# Mutating a minibinder against a phosphohydrolase

The binder covers a patch of an alphaproteobacterial phosphohydrolase where a helix, lined with small alanine and glycine residues and edged with charges, runs beside proline-containing loops. The binder is a helical protein of 90 residues.

Target sequence: MTHDDLVEAYSAPGRHYHDLRHVQDCLGWLDRVADLSVRDREILTLAIWWHDVVYDPTRPDNEEQSALLAERHVVAGLRDEVGRLIRLTRTHNVAPDDRLGALLVSIDLAILGADEASYDAYADAIRREYAHVPDEAYRAGRAAVLERFANRPVIYPDADFAAALDRQARANLARELRAHALLR

Starting binder: GLREFFRRLEEFIDILRRLDLSEAEFGDLERFVRRFGAFVEESLGEPDFEERARYWLFMFYIAFGDPAERYPREMAKFEDLLEFAVRLSR

Modelled complex:
Amino acid sequence: MTHDDLVEAYSAPGRHYHDLRHVQDCLGWLDRVADLSVRDREILTLAIWWHDVVYDPTRPDNEEQSALLAERHVVAGLRDEVGRLIRLTRTHNVAPDDRLGALLVSIDLAILGADEASYDAYADAIRREYAHVPDEAYRAGRAAVLERFANRPVIYPDADFAAALDRQARANLARELRAHALLR
Amino acid sequence: GLREFFRRLEEFIDILRRLDLSEAEFGDLERFVRRFGAFVEESLGEPDFEERARYWLFMFYIAFGDPAERYPREMAKFEDLLEFAVRLSR
């Protein structure tokens, strides 16, 4: 699977948030990370490119399928670590000493700490990806996902991401959760 | 009827409470299940109820995939609760 094939996958109809812009934004965050070896930067770059390559909003296993696809195409020396990192994007649970996991998960969640306009555009894009789901089920499920982050003592396992984004992320989460509660 | 549905809902919540879940995980699950209960109470008599109800099962696994891997048998009881509500709607 070539670079052009990845670009095409992320350009597919129905991708409103999980598209090429999301990948480019994640790569932008990675560029700002200091003190990475050449190997670790390559691993994170591959994980970013592959982590949403399989995306079907009617299925619950997109992260596993993306990891499996990445493991088929990534060079043998890197594939196990790339697959491992992609699978972390399902739960966002990272061990304390897992720097690459902390970075990837923090990058993937950076949108939560965006300014209000960018966050609201992201939330609207997610609603559009789930257009097939009726409002009551969507709001309940979306609220449960957001509550999982809001109820964590640590949203961003990387300390620099937490310092930069945690306060705005909690404001955004609270604002969206409040909107769902008012609509019942 | 609805009385039996809510009795089963409370039984399911009690099962979840006994699992080795964090307070936050259990709280999130309980809130979701009670929102489903409110949906059933408000919508049971409506002609599109069954189709709408099945999306709650989909969203349950979207939101709670991690605990569902840890406790697949117990978490699948949400499907049993949902199917009971669907049978009531028929």
């Amino acid at each position: 699977m070539t670079h052009d094939d990845l670009v095409e996958a992320y350009s597919a109809p129905g991708r409103h948030y999980h598209d090429l812009r999301h990948v480019q934004d994640c790569l932008g965050w990675l560029d700002r990370v200091a003190d990475l070896s050449v190997r670790d930067r390559e691993i994170l770059t591959l994980a970013i490119w592959w982590h949403d390559v399989v995306y079907d909003p009617t299925r619950p296993d997109n992260e596993e399928q993306s990891a499996l696809l990445a493991e088929r195409h990534v060079v043998a020396g890197l594939r196990d670590e790339v697959g491992r990192l992609i699978r972390l994007t399902r739960t966002h649970n990272v061990a304390p000493d897992d720097r690459l996991g902390a970075l990837l998960v923090s990058i993937d969640l950076a949108i939560l700490g965006a300014d209000e306009a960018s966050y609201d555009a992201y939330a609207d894009a997610i609603r559009r990806e789930y257009a097939h789901v009726p409002d009551e089920a969507y709001r309940a499920g979306r609220a449960a996902v957001l509550e999982r982050f809001a109820n964590r003592p640590v949203i961003y396992p990387d300390a620099d991401f937490a310092a930069a984004l945690d306060r705005q992320a909690r404001a955004n989460l609270a604002r969206e959760l409040r909107a769902h509660a008012l609509l019942r | 009827g609805l009385r039996e549905f809510f009795r089963r809902l409370e039984e399911f919540i009690d099962i979840l409470r006994r699992l080795d879940l964090s307070e936050a995980e259990f709280g999130d699950l309980e809130r979701f299940v009670r929102r489903f209960g409110a949906f059933v109470e408000e919508s049971l008599g409506e002609p599109d109820f069954e189709e709408r109800a099945r999306y709650w099962l989909f969203m349950f696994y979207i939101a709670f995939g991690d605990p569902a891997e840890r406790y697949p048998r117990e978490m699948a009881k949400f499907e049993d609760l949902l199917e009971f509500a669907v049978r009531l709607s028929r």

All structures and binding effects here come from computation rather than measurement. Each round mutates the working design, the best binder so far, and is compared with it.

## Round 1: I62T

What does threonine do in place of Ile62, in the binder's third helix?

Result: Predicted affinity is lower. Ile62 rests against the target's Pro60, whereas threonine only grazes the target's Tyr130, and binder Phe58 loses contact with target Arg59. A smaller, polar side chain probably covers the proline ring less well. Ile62 stays.

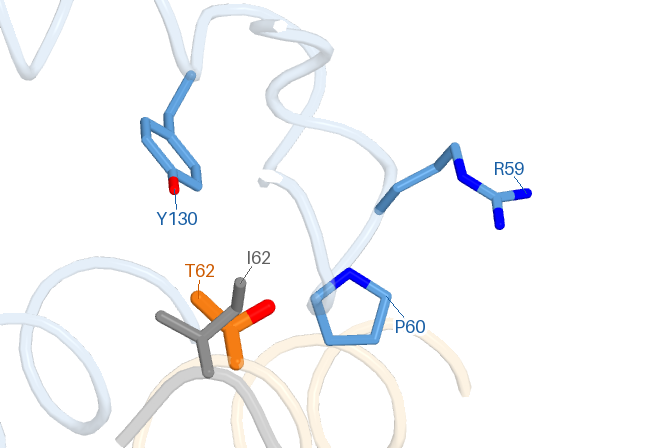
I62T near target Arg59, Pro60 and Tyr130, with the old side chain gray, the new one orange and target residues blue. Here and below, any dashes link polar atoms that lie close in one sampled model; the description keeps to bonds found in a majority of the models.

## Round 2: F64M

Can methionine replace Phe64, in the loop after the third helix?

Result: The mutation brings a large predicted loss. Phe64 lies against the target's Ala144, and with methionine the binder cannot be placed reliably. The rigid ring may brace this loop in a way that a flexible chain cannot. Phe64 is retained.

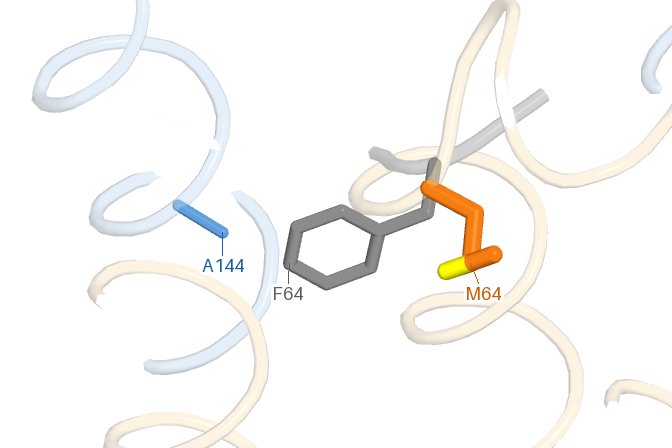
F64M overlaid on the earlier design's pose, beside target Ala144.

## Round 3: G65P

What follows when Gly65, at the start of the fourth helix, becomes proline?

Result: This is a predicted gain. Glycine hardly reaches the target's Arg90, but Pro65 nestles against Arg90, Thr91 and Arg148 and hydrogen-bonds to Arg90 through its backbone. Binder Ala24 and Ala63 also gain contacts, with target Asn151 and Gly141 respectively. Proline often suits a helix's first turn, and here it probably adds both rigidity and contact surface. G65P enters the working design.

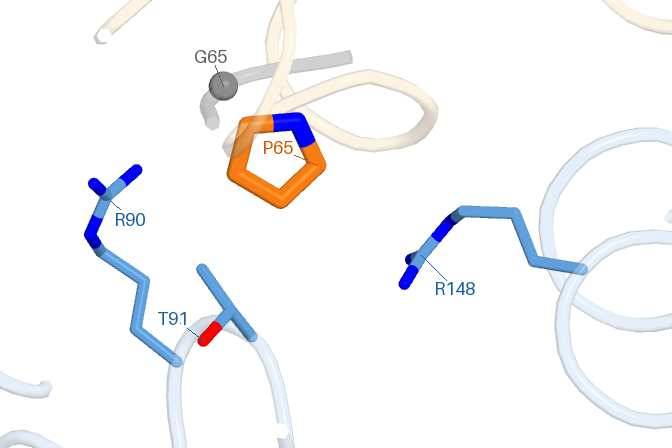
G65P with target Arg90, Thr91 and Arg148.

## Round 4: D28R

What happens when the charge of Asp28, in the second helix, is reversed?

Result: Predicted affinity is much lower. Asp28 sits near the target's Glu147, a like charge, so arginine looks attractive on paper. But the aspartate also hydrogen-bonds to target Asn151, and the variant yields no trustworthy pose. That bond may matter more than the repulsion. Asp28 remains.

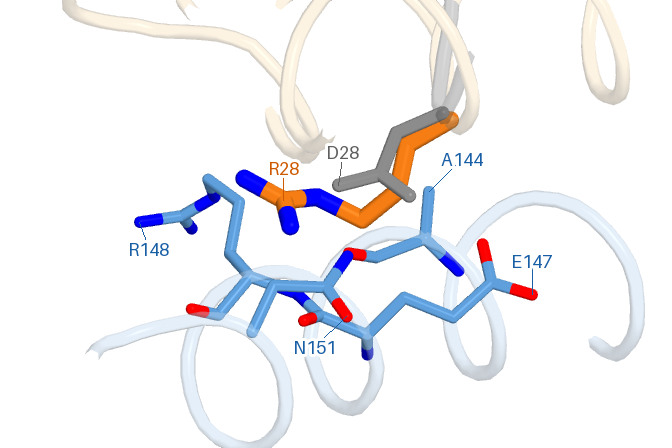
D28R overlaid on the earlier design's pose, near target Glu147, Arg148 and Asn151.

## Round 5: F32R

How does arginine fare in place of Phe32, one turn along the same helix?

Result: A large loss is predicted. Phe32 covers the target's Ala140 and Gly141, whose small size leaves room for a flat ring. With arginine, no dependable complex emerges, plausibly because a charge is poorly accommodated on this nonpolar patch. The working design keeps Phe32.

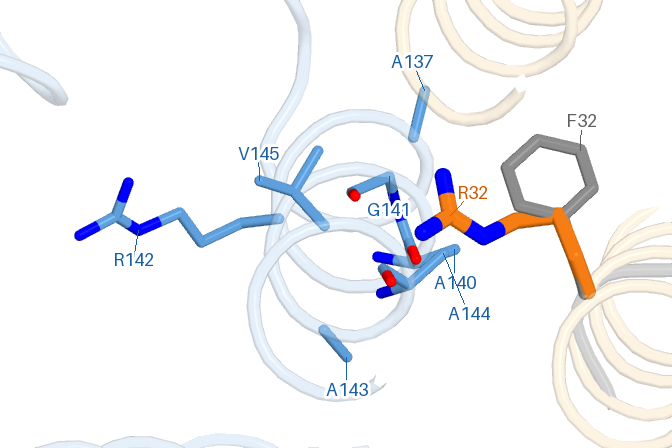
F32R overlaid on the earlier design's pose, by the target stretch around Ala140 and Gly141.

## Round 6: R35D

What comes of exchanging Arg35, also in the second helix, for aspartate?

Result: Predicted affinity is higher. In the working design, Arg35 leans on the target's Ala140. Aspartate instead forms a salt bridge with Arg184, the target's last residue, and this pairing of opposite charges likely explains the improvement. R35D is carried forward.

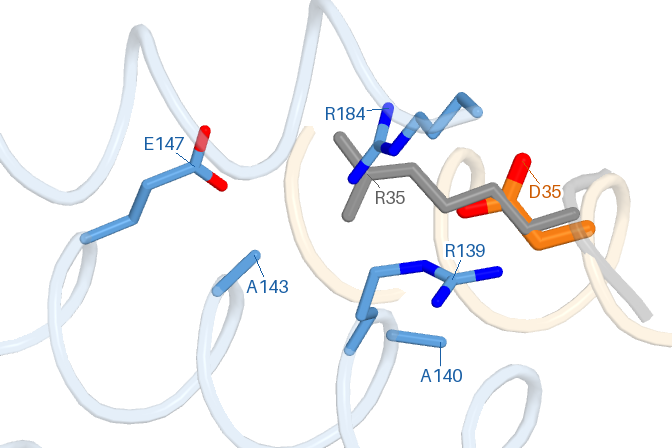
R35D with target Ala140, Glu147 and Arg184.

## Round 7: D28R

What does D28R do now that binder position 35 is acidic?

Result: The predicted loss is large. This time the variant has a pose, with Arg28 lying against the target's Glu147 and Arg148. It forms no salt bridge with Glu147 and lacks the hydrogen bond to Asn151, so it seems to give up a specific interaction for little return. Asp28 stays.

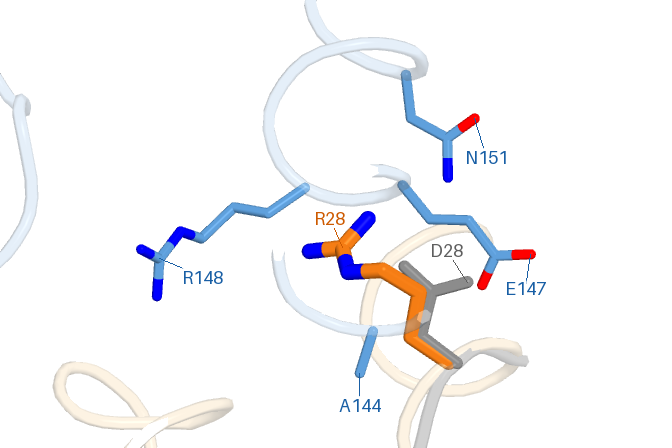
D28R among target Ala144, Glu147, Arg148 and Asn151.

## Round 8: F58L

What is the effect of leucine in place of Phe58, in the third helix?

Result: The change gives a predicted gain. Phe58 touches the target's Pro57, Thr58, Arg59, Tyr130 and Val133, while leucine keeps only Thr58 and Arg59. However, binder Met59 now reaches target Tyr138, and binder Ile62 reaches Tyr130. The smaller side chain may let its neighbours settle more closely. F58L joins the working design.

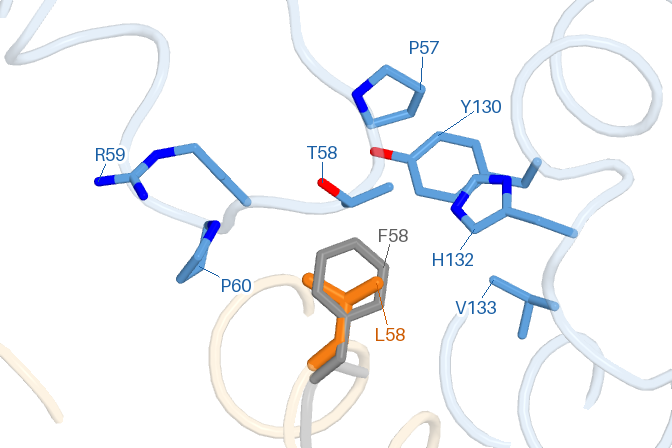
F58L with target Pro57, Thr58, Arg59, Tyr130 and Val133.

## Round 9: D28R

How does D28R behave with Leu58 in the binder?

Result: Predicted affinity falls sharply. Arg28 hydrogen-bonds to the backbone of target Ala144 and touches Glu147 and Arg148, but its positive charge lies close to that of Arg148. The bond to Asn151 is gone, as is the backbone hydrogen bond from binder Ala63 to Arg148. The long, positive side chain appears to disrupt this polar cluster, and Asp28 is kept.

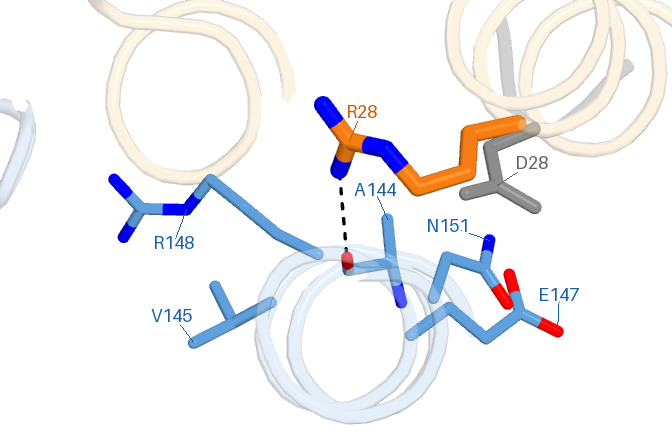
D28R beside target Ala144, Glu147, Arg148 and Asn151.

## Round 10: E69T

What if Glu69, in the fourth helix, becomes threonine?

Result: Predicted affinity is about the same. Glu69 forms a salt bridge with the target's Arg90, which threonine scarcely reaches, and binder Pro65 also loses its hydrogen bond to Arg90. These links may be worth little because water competes for them. The working design retains Glu69.

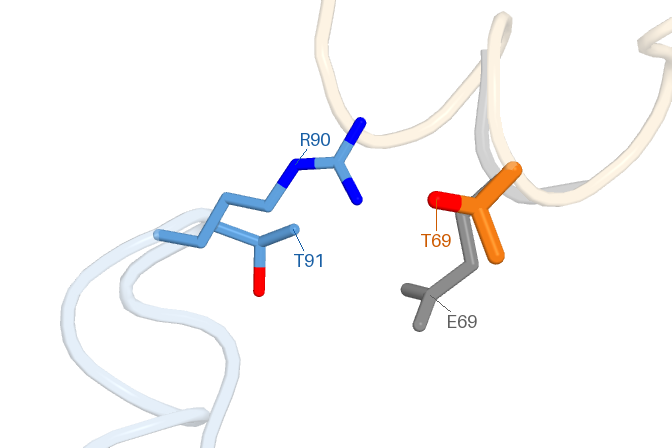
E69T near target Arg90 and Thr91.

## Round 11: Y61F

What does removing the hydroxyl from Tyr61, in the third helix, do?

Result: There is no clear predicted gain or loss. Both rings rest on the target's Pro60, suggesting that the ring makes the contact and the hydroxyl adds little. Tyr61 stays.

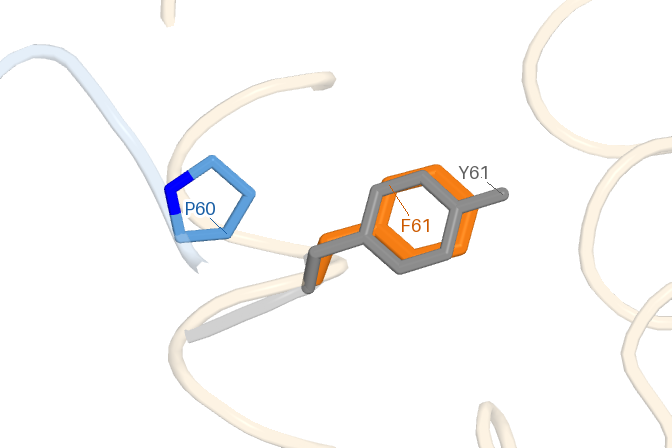
Y61F beside target Pro60.

## Round 12: Y55S

How does serine compare with Tyr55, earlier in that helix?

Result: Predicted affinity hardly moves. Tyr55 lies across the target's His132, Val133 and Pro134 and hydrogen-bonds to the His132 backbone. Serine only brushes these residues and Ala137. The contacts do not explain why so much can be given up at so little cost. Tyr55 is retained.

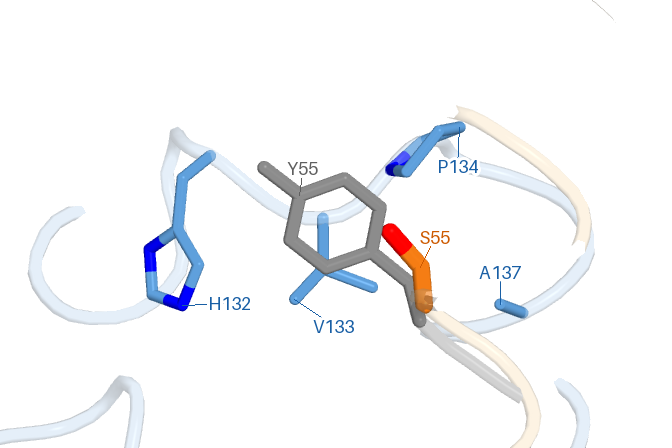
Y55S with target His132, Val133, Pro134 and Ala137.

## Round 13: R52A

What happens when Arg52, in the third helix, is cut back to alanine?

Result: The predicted effect is roughly neutral. Arg52 touches the target's Pro134 and forms a salt bridge with Glu136, while alanine just skims Pro134. Binder Glu42 now lies near the like-charged Glu136, binder Phe39 loses contact with Glu136, and binder Tyr55 and Pro65 lose their hydrogen bonds. Nothing in these contacts accounts for the steady outcome. Arg52 remains.

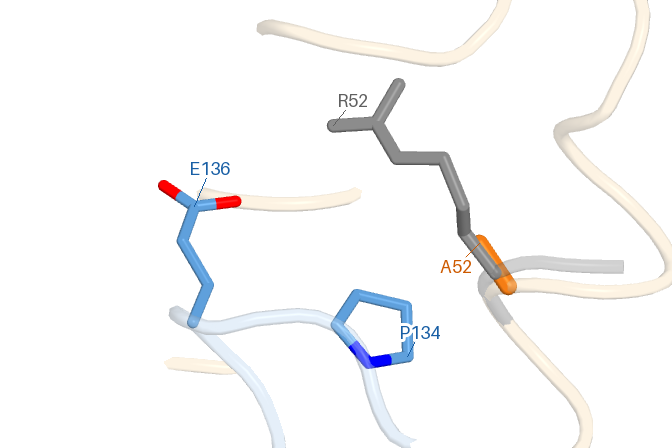
R52A near target Pro134 and Glu136.

## Round 14: I62P

What does proline do in place of Ile62, late in the third helix?

Result: A loss is predicted. Ile62 now contacts the target's Pro60 and Tyr130, whereas proline makes only glancing contact with Val145 and Arg148. Binder Leu58 also loses target Arg59, and binder Tyr61 loses Pro60. As with threonine, weaker packing around Pro60 is a likely cause, and proline may distort the helix too. Ile62 is kept.

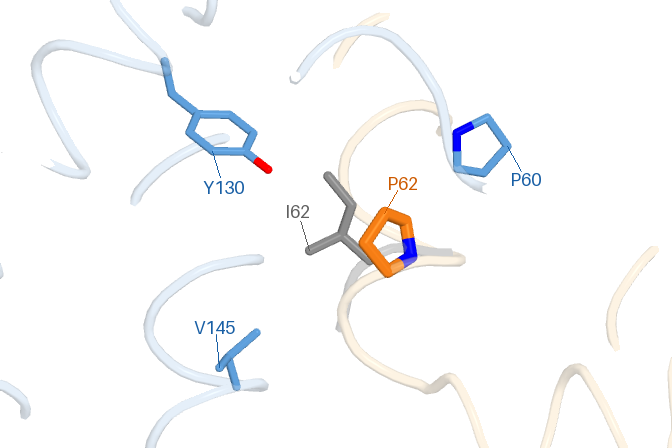
I62P with target Pro60, Tyr130 and Val145.

## Round 15: Y55F

What changes when the binder's Tyr55 becomes phenylalanine?

Result: Predicted affinity is essentially unchanged. The ring still covers the target's His132, Val133 and Pro134, but the hydrogen bond to the His132 backbone disappears. Together with the serine result, this suggests that the bond contributes little. Tyr55 stays.

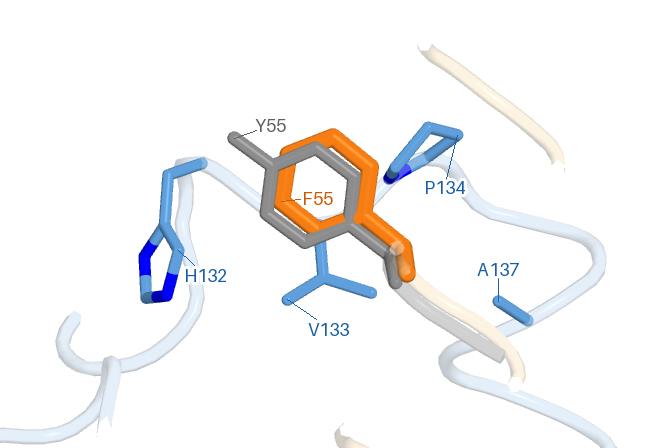
Y55F against target His132, Val133 and Pro134.

## Round 16: A63G

What follows from replacing Ala63, at the end of the third helix, with glycine?

Result: The variant is about level in predicted affinity. Ala63 touches the target's Gly141 and makes a backbone hydrogen bond to Arg148. Glycine sits only loosely by Gly141, Ala144, Val145 and Arg148, so the methyl group seems dispensable. Ala63 is retained.

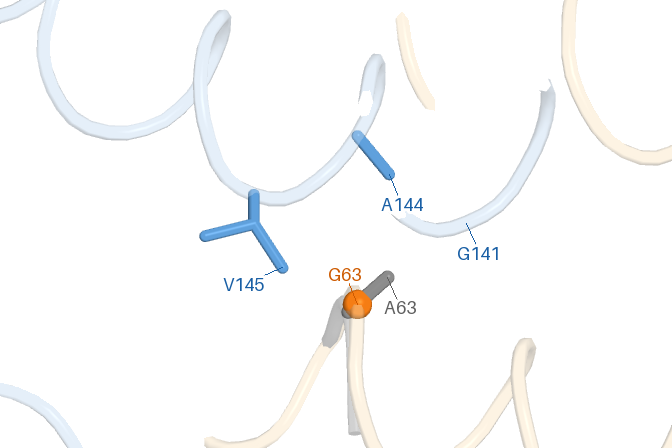
A63G near target Gly141, Ala144 and Val145.

## The resulting design

The best design is R35D+F58L+G65P. Its predicted affinity is far higher than that of the starting binder, and its interface is modelled with confidence.

Final binder: GLREFFRRLEEFIDILRRLDLSEAEFGDLERFVRDFGAFVEESLGEPDFEERARYWLLMFYIAFPDPAERYPREMAKFEDLLEFAVRLSR

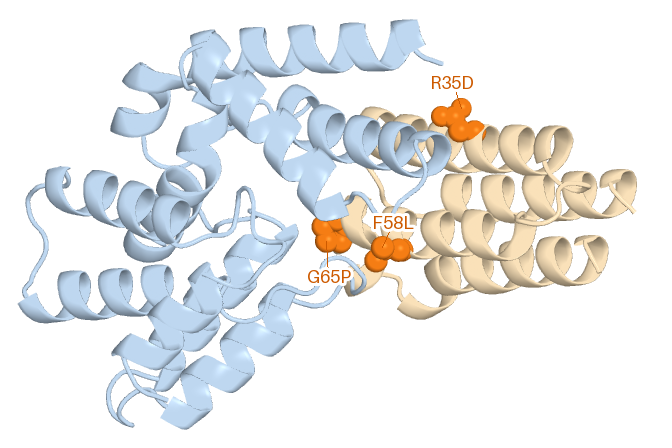
The final complex, with the target pale blue, the binder pale orange and the side chains that differ from the start as orange spheres.

## What this target wants

The predictions favor nonpolar cover for the target's small helix residues: binder Phe32 over Ala140 and Gly141, and Phe64 over Ala144. Binder Trp56 and Met59 also lie on this helix, though neither is tested. Toward the target's loops, the preferences are isoleucine at binder position 62, against Pro60 and Tyr130, and leucine over phenylalanine at 58. Proline suits position 65, beside target Arg90, Thr91 and Arg148.

Among charged residues, the predictions favor aspartate at binder position 35, paired with target Arg184, and at 28, bonded to Asn151 despite the nearby Glu147. Binder positions 52, 55, 61, 63 and 69 tolerate the individual mutations tried, even where a salt bridge or hydrogen bond is lost. The changes to avoid, by these predictions, are arginine at 28 or 32, methionine at 64, and threonine or proline at 62.